A minibinder for a bacterial Zn-ribbon domain-containing OB-fold protein

A cysteine sits at the end of a strand in our target, just where the chain turns into a loop, and the starting binder gathers two phenylalanines and a methionine around it. The target is a bacterial Zn-ribbon domain-containing OB-fold protein, and its partner is a minibinder of 66 residues. Every structure and binding outcome here comes from prediction, and none has been measured.

The target sequence is: MGSQFLIGLRDKKKIMGMRCPTCNRVYVPARSACKDCFGQLSEWVEVSDKGTLLTYTICNQPNRVQPTALPIVYGIIQLDGADTGFVHMLGEVEPEQLRIGMRVQAVFKEKRDASILDIKYFKPLA

The starting binder is: QSWEERIEKRFKRKLARRGGGSVKFNEEEGTFEVITAKGTEFEIAAKNEELAEQMYELMYELFDNN

Folding the sequences together gives this model.
């Protein structure tokens, strides 16, 4: 199920979600069943690579996953066209610029390998 | 009782179960300032209770297992 999502990132620089045919809710990342009506999800739809920042966190300590410049910023982003939150790193932003409700857009890596990190980070939308 | 106060109390209980730490809601910044028992420090701003809790658990998984 997740392979179409990851291939879309690698090959097309597109973010795909799954729509529930009963309640019309679009899930990103994809899931196999609707949370509200429990029906099986099978319809893939494209969502925007732009969204709205719902939550952010600022950490001034490195994590073990990879060395990155401090501070490390994560957010939960509602992508336009999705009804769920999407967790990812933020970049090209200073902590003082962060606010709930700010608009952001995905920055894709140049070389992609069908992983969630094919999205390098989300940055403020100009 | 505001949702920020409810979340602050919930985070205090979670920290106590994990060996201690502190949390305070900074009204000027709109952030929960968390220090874990291991000394990990992070700030969370969230639209609501559910999102604050999701981010808290994520930060523990990402940063406090060192």
């Amino acid at each position: 199920m997740g392979s179409q999502f990851l291939i879309g990132l690698r090959d097309k620089k597109k973010i795909m979600g799954m729509r529930c045919p009963t309640c019309n809710r679009v899930y990103v990342p994809a899931r196999s069943a609707c949370k509200d009506c429990f029906g099986q999800l099978s319809e893939w739809v494209e969502v925007s690579d732009k969204g709205t920042l719902l939550t952010y966190t600022i950490c001034n300590q490195p994590n073990r996953v990879q060395p990155t410049a401090l501070p490390i910023v994560y957010g939960i982003i509602q992508l336009d066209g999705a009804d769920t939150g999407f967790v990812h790193m933020l970049g090209e932003v200073e902590p003082e610029q962060l606010r709930i409700g700010m608009r952001v857009q995905a920055v894709f890596k140049e070389k992609r390998d069908a992983s969630i990190l094919d999205i390098k980070y989300f940055k403020p939308l100009a | 009782q505001s949702w920020e106060e409810r979340i602050e109390k919930r985070f205090k209980r979670k920290l106590a179960r994990r060996g201690g730490g502190s949390v305070k809601f900074n009204e000027e910044e709109g952030t929960f300032e968390v220090i874990t028992a291991k000394g990990t420090e992070f700030e969370i701003a969230a639209k609501n209770e559910e999102l604050a809790e999701q981010m808290y658990e994520l930060m523990y998984e990402l940063f406090d297992n060192n």

The binder's third strand pairs with the target strand running from L54 to that cysteine, C59. Its second helix lies alongside, covering target residues that include Y74, I76 and V87. We compare each variant with the best design so far, which we call the reference, beginning with the starting binder. Mutations always refer to the binder.

We begin with A45F, on the pairing strand, and predicted binding is about the same. The alanine makes a backbone hydrogen bond with target Y56 and rests against Y56 and I100. Phenylalanine keeps Y56, trades I100 for I58 and adds a hydrogen bond to target T55. But binder K47 loses its hold on target L54, so gains and losses may cancel. We keep the alanine.

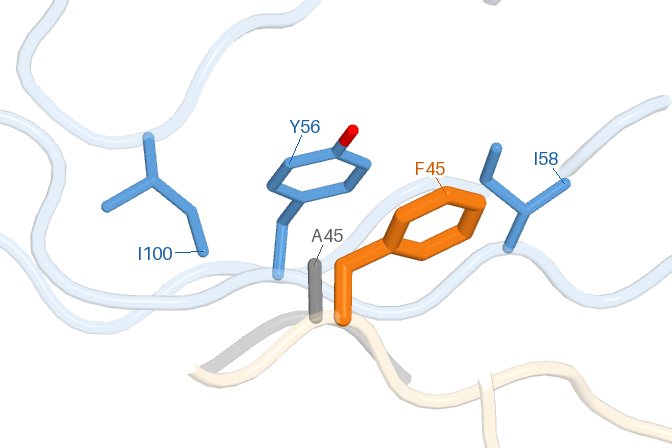
A45F is shown beside target Y56, I58 and I100, with the old side chain gray, the new one orange and target residues blue. Dashes in these pictures mark polar contacts in a single prediction; only those that persist from model to model count as bonds in the text.

Next come A45V and K47Y together, and the calculation disfavors the pair. In the reference, these positions bond through their backbones to target Y56 and L54. The variant cannot be placed reliably on the target, so we have no new contacts to inspect, and this pair alone cannot tell us which mutation is responsible.

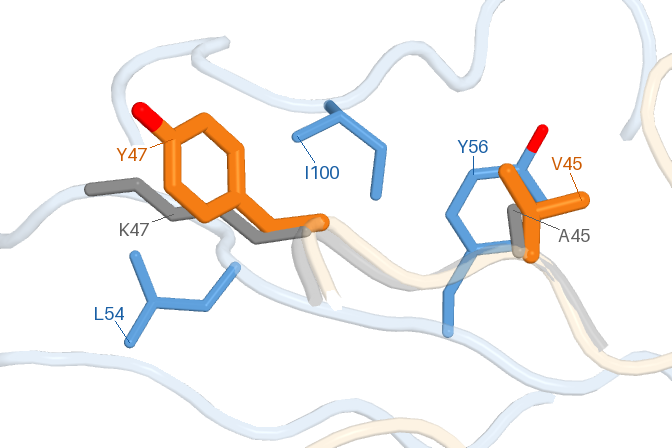
A45V and K47Y appear with target L54, Y56 and I100.

E50D, in the second helix, leaves the modelled interaction essentially unchanged. The glutamate only grazes target K35, and the shorter aspartate makes no lasting contact. There seems to be little here to lose.

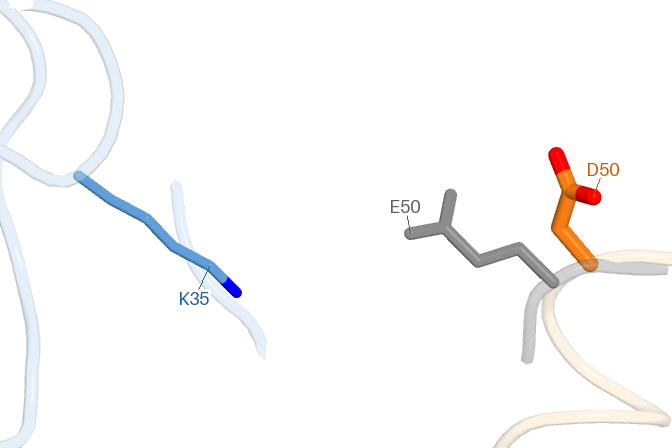
E50D is shown with target K35.

With A46D and K47Q, the binder is predicted to bind worse. A46 originally lies against target T55, and K47, just past the strand's end, against target L54. The pair adds a negative charge and removes a positive one, which might unsettle this end of the pairing, but the resulting structure is too uncertain to say.

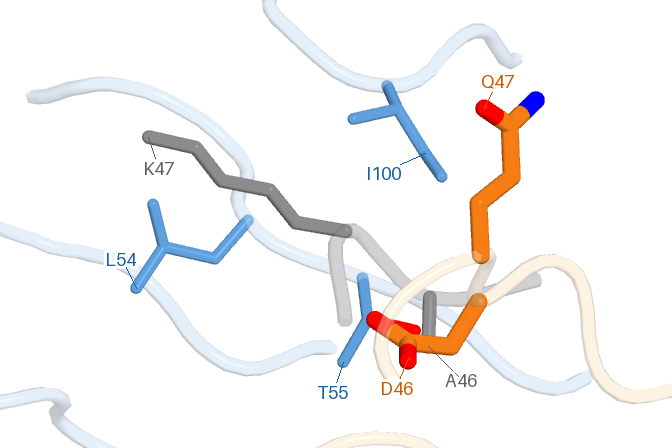
A46D and K47Q are drawn with target L54, T55 and I100.

Now take A46F with F63M, where the predicted effect is negative. One mutation puts a large ring where alanine meets target T55. The other removes a ring from the far end of the helix, where it meets target C59, P62 and N63. Crowding or lost packing could each matter, and the model offers no dependable arrangement to separate them.

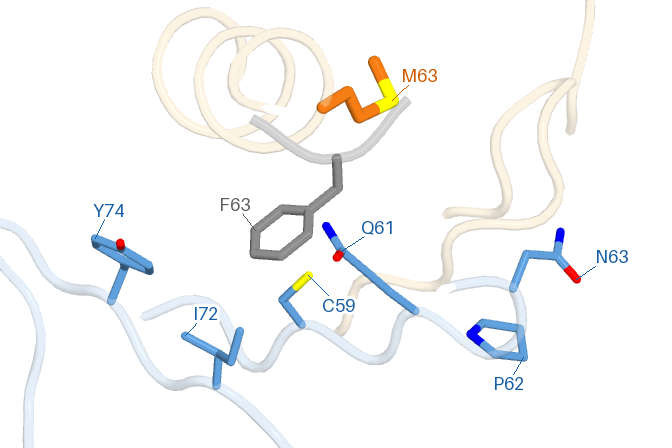
F63M is shown among target C59, Q61, P62, N63, I72 and Y74.

A45Y is neither favored nor disfavored by the calculation. Tyrosine behaves as phenylalanine does, keeping target Y56, reaching I58 in place of I100 and bonding to T55, while binder K47 again lets go of target L54. So there is room for a ring at position 45, without an evident net benefit.

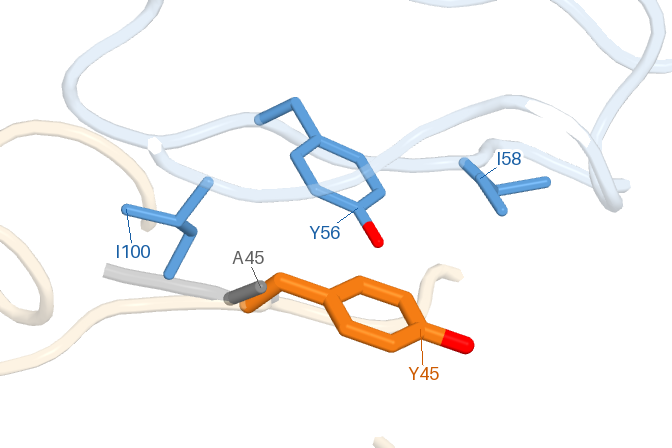
A45Y appears beside target Y56, I58 and I100.

Further back along the strand, E41T makes no appreciable difference to predicted binding. Glutamate only brushes the target from I58 to Q61, and threonine brushes a little less of it. Threonine generally suits strands, but neither residue does much at this interface.

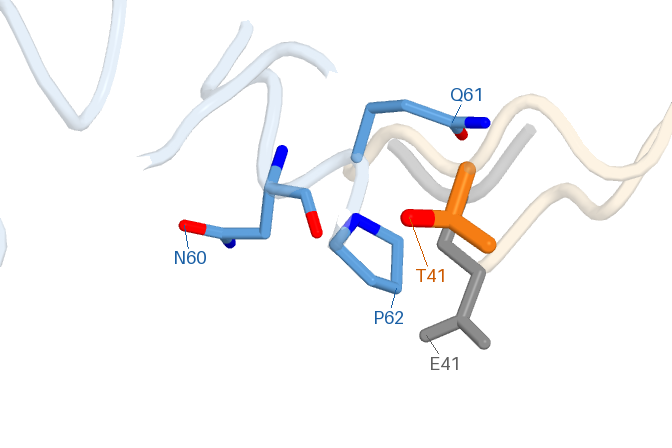
E41T is drawn near target N60, Q61 and P62.

K47Y on its own makes the design less likely to bind, by the model. The lysine sits in a loop, bonding to the backbone of target L54 and leaning on that residue. With tyrosine, the binder's placement becomes uncertain, perhaps because a rigid ring fits this corner poorly. This mutation could therefore be enough to explain the earlier result with A45V.

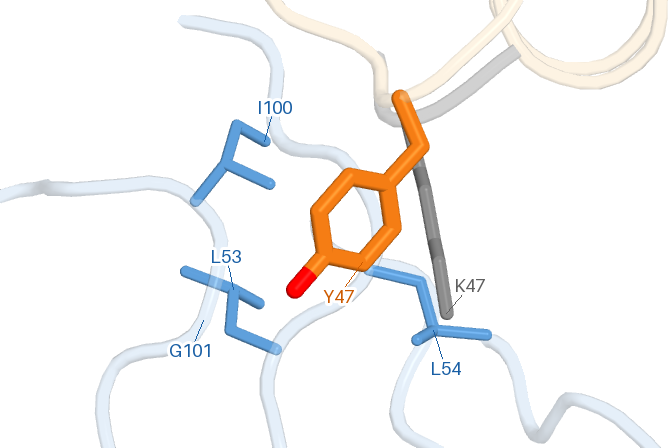
K47Y is shown with target L53, L54, I100 and G101.

At the binder's C terminus we have N66Q, and the predicted effect is neutral. Asparagine has no stable partner, whereas the longer glutamine reaches target R64, lying against it and forming a hydrogen bond. A bond at an exposed chain end competes with water, which may be why it adds so little.

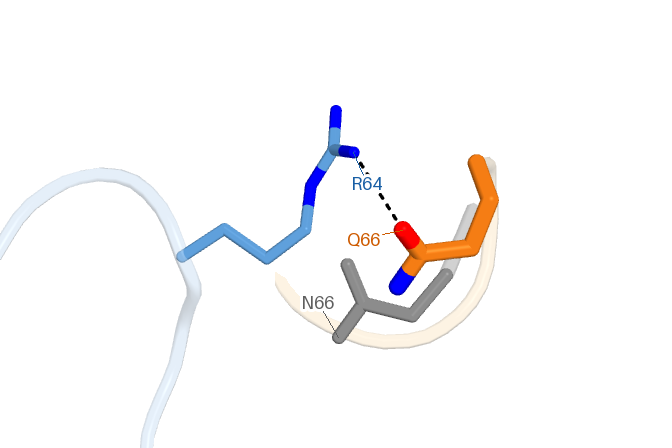
N66Q appears with target R64, with the old binder superimposed on the new pose.

With L51E, in the helix, the modelled interaction gets much weaker. Leucine nestles against target L54 and I76, and the glutamate variant has no trustworthy position on the target. The likely reason is that a charged group must give up water to sit between these hydrophobic side chains, and receives little in return.

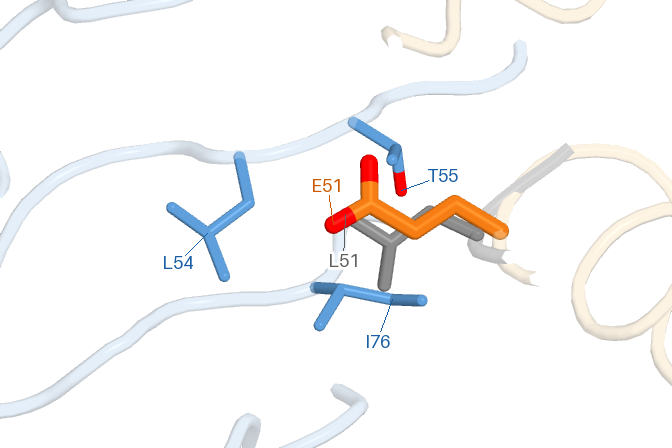
L51E is drawn with target L54, T55 and I76.

The variant carrying F63V and N65E is predicted to bind about as well as the reference. Valine gives up the ring's packing against target C59, P62 and N63, keeping only a faint touch on C59, and position 65 loses its glancing contact with target R64. The contacts do not explain why this costs so little.

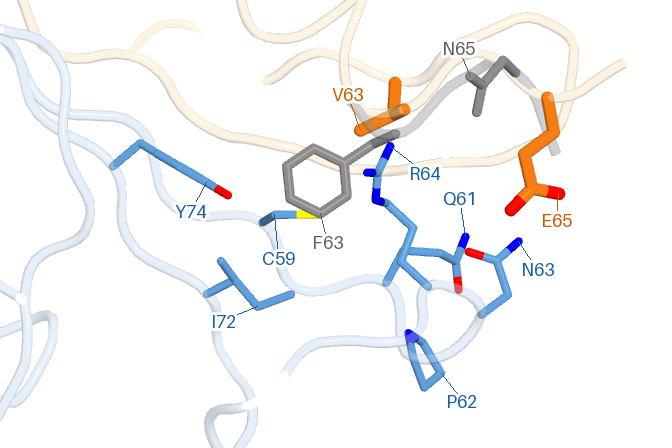
F63V and N65E are shown with target residues including C59, P62, N63 and R64.

Combine E41T with L51V, and the modelled interaction holds roughly steady. Position 41 remains marginal. Valine keeps target L54 and touches T55 instead of I76, while binder M55 also loses I76. A smaller hydrophobic residue is apparently acceptable here, at least in this combination.

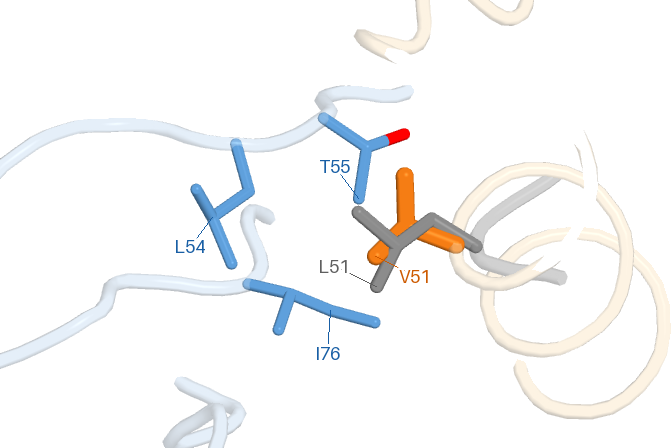
L51V appears beside target L54, T55 and I76.

E43L with A45L is strongly disfavored by the calculation. Both sit in the heart of the strand pairing, where E43 hydrogen bonds to target T57 and I58, and A45 to target Y56. The model cannot settle on a complex for this variant. Leucine can make the same backbone bonds, so the side chains presumably disturb the fit or the fold, though we cannot say which does so.

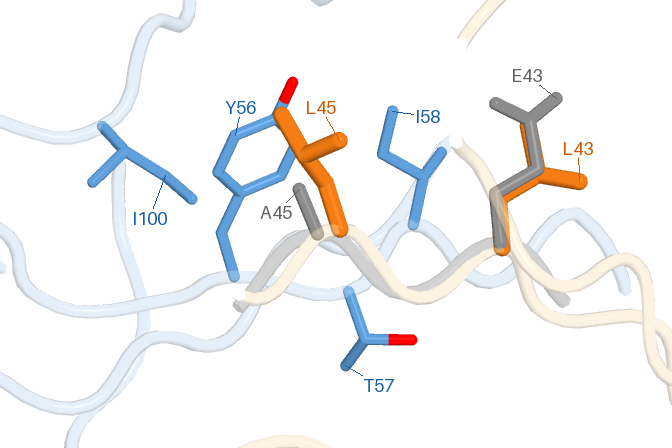
E43L and A45L are drawn with target Y56, T57, I58 and I100.

L51I and F63M together leave the binder far less likely to bind, by the model. They alter both ends of the helix's footprint, at target L54 and I76 and around target C59, and no reliable new contacts emerge. F63M has now appeared in two disfavored pairs, but never alone, so it is only a suspect. Our reference is still the starting binder.

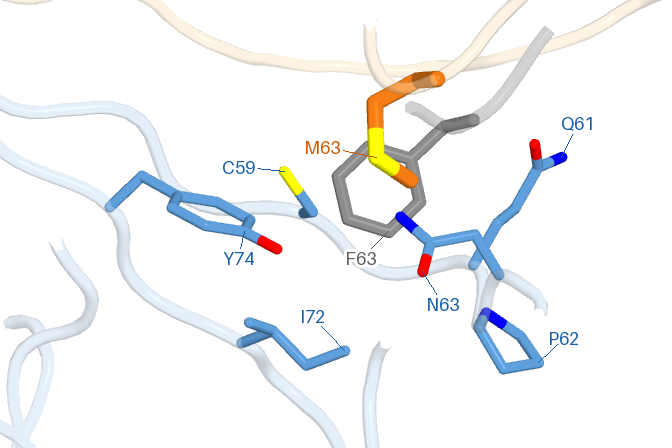
F63M appears with target C59, Q61, P62, N63, I72 and Y74.

Now take T40V with L58F, a variant that is predicted to bind better. On the strand, valine stays against target Q61 but gives up threonine's hydrogen bond. On the helix, phenylalanine keeps leucine's contact with target V87 and extends to Y74, and binder E43 also gains packing against target I58. Broader hydrophobic coverage is a plausible explanation, although neither mutation is tested separately. Both go into the new reference.

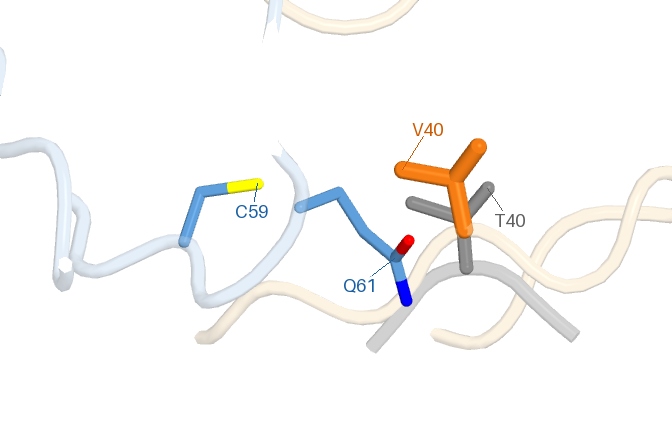
T40V is shown beside target C59 and Q61.

For A45I with M55S, the predicted effect is strongly negative. Binder M55 lies at the center of the interface, spanning target T55 to T57 on one strand and Y74 to I76 on another. A small, polar serine would probably leave a hollow there. However, isoleucine also changes the fit beside target Y56, and the complex is too uncertain to divide the blame.

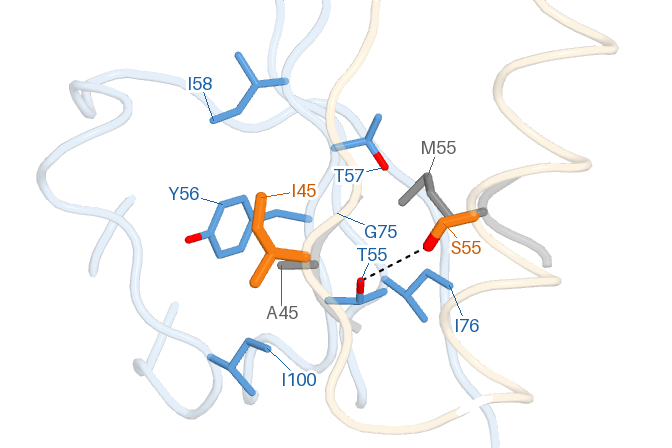
A45I and M55S are drawn with target residues including T55, Y56, T57, G75 and I76.

With F63Y, the modelled interaction gets stronger. In the current reference, phenylalanine lies against target C59, Q61 and N63. Tyrosine retains these, touches P62, and forms hydrogen bonds to the backbone of Q61 and to N63. Its hydroxyl seems well matched to this polar target loop, with the packed ring holding it in position. We carry F63Y forward.

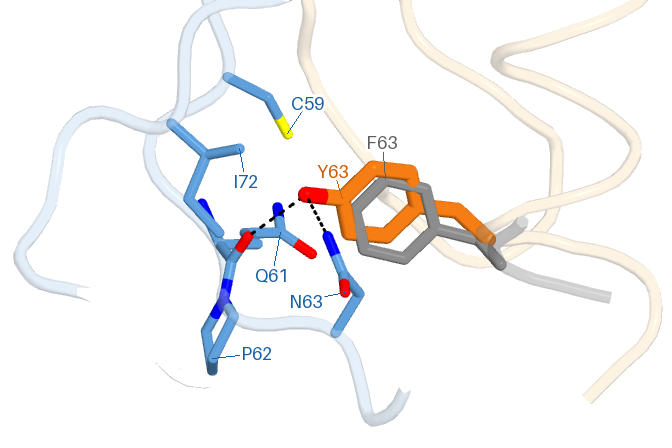
F63Y is shown among target C59, Q61, P62, N63 and I72.

Back on the strand, I44H is disfavored by the calculation. Isoleucine only skims target T55, Y56 and T57, while histidine settles against T57, as does binder F42. Meanwhile binder E43 loses its bond to target T57 and its packing with I58, and binder M55 loses target Y56. Partly burying a polar ring may carry a cost, and the reference stays as it is.

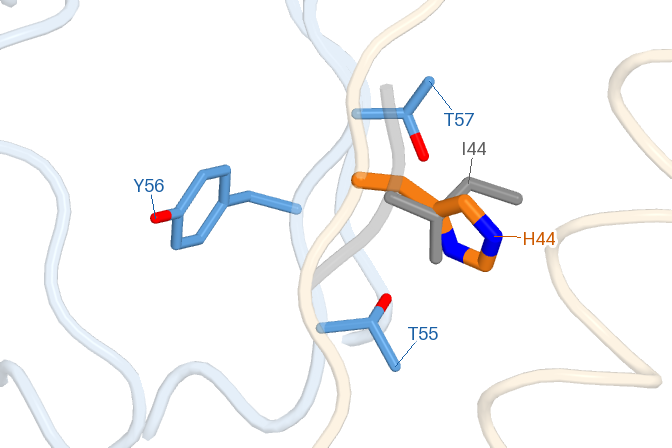
I44H appears with target T55, Y56 and T57.

At the same position, I44M is favored by the calculation. Methionine also settles against target T57, with the same losses elsewhere, and binder K47 now reaches target I100. The contacts are too similar to explain the opposite outcomes by themselves. A flexible, nonpolar chain may simply fit here better than histidine or branched isoleucine. We keep I44M.

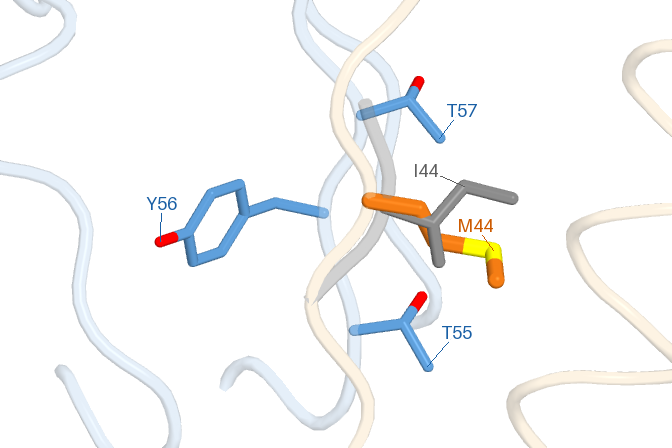
I44M appears with target T55, Y56 and T57.

That gives us the best design, carrying T40V, I44M, L58F and F63Y. It is predicted to bind far better than the starting binder, and its interface is modelled with confidence.

Its sequence is: QSWEERIEKRFKRKLARRGGGSVKFNEEEGTFEVITAKGVEFEMAAKNEELAEQMYEFMYELYDNN

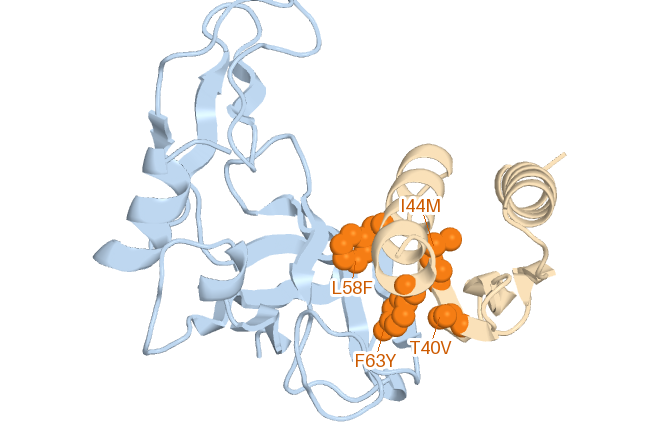
The whole final complex is shown with the target pale blue, the binder pale orange and the side chains that differ from the start as orange spheres.

So what does this target want from a binder? The predictions favor a strand and adjoining loop whose backbone, at binder positions 43, 45 and 47, pairs with target I58, Y56 and L54, with methionine at 44 against target T57. Alanine is enough at 45, although aromatic rings are tolerated. Alongside, they favor a hydrophobic helix face, with leucine or perhaps valine at 51, methionine retained at 55, and phenylalanine at 58, tested together with valine at 40. Binder F42 and M59 flank the target's C59, and tyrosine at 63 adds hydrogen bonds to the loop beyond it.

The changes tried at binder positions 41, 50, 65 and 66 offer little. The predictions argue directly against glutamate at 51, tyrosine at 47 and histidine at 44. From paired mutations only, they also advise caution with leucine at 43 and 45, bulk or charge at 46, isoleucine at 51, serine at 55 and methionine at 63.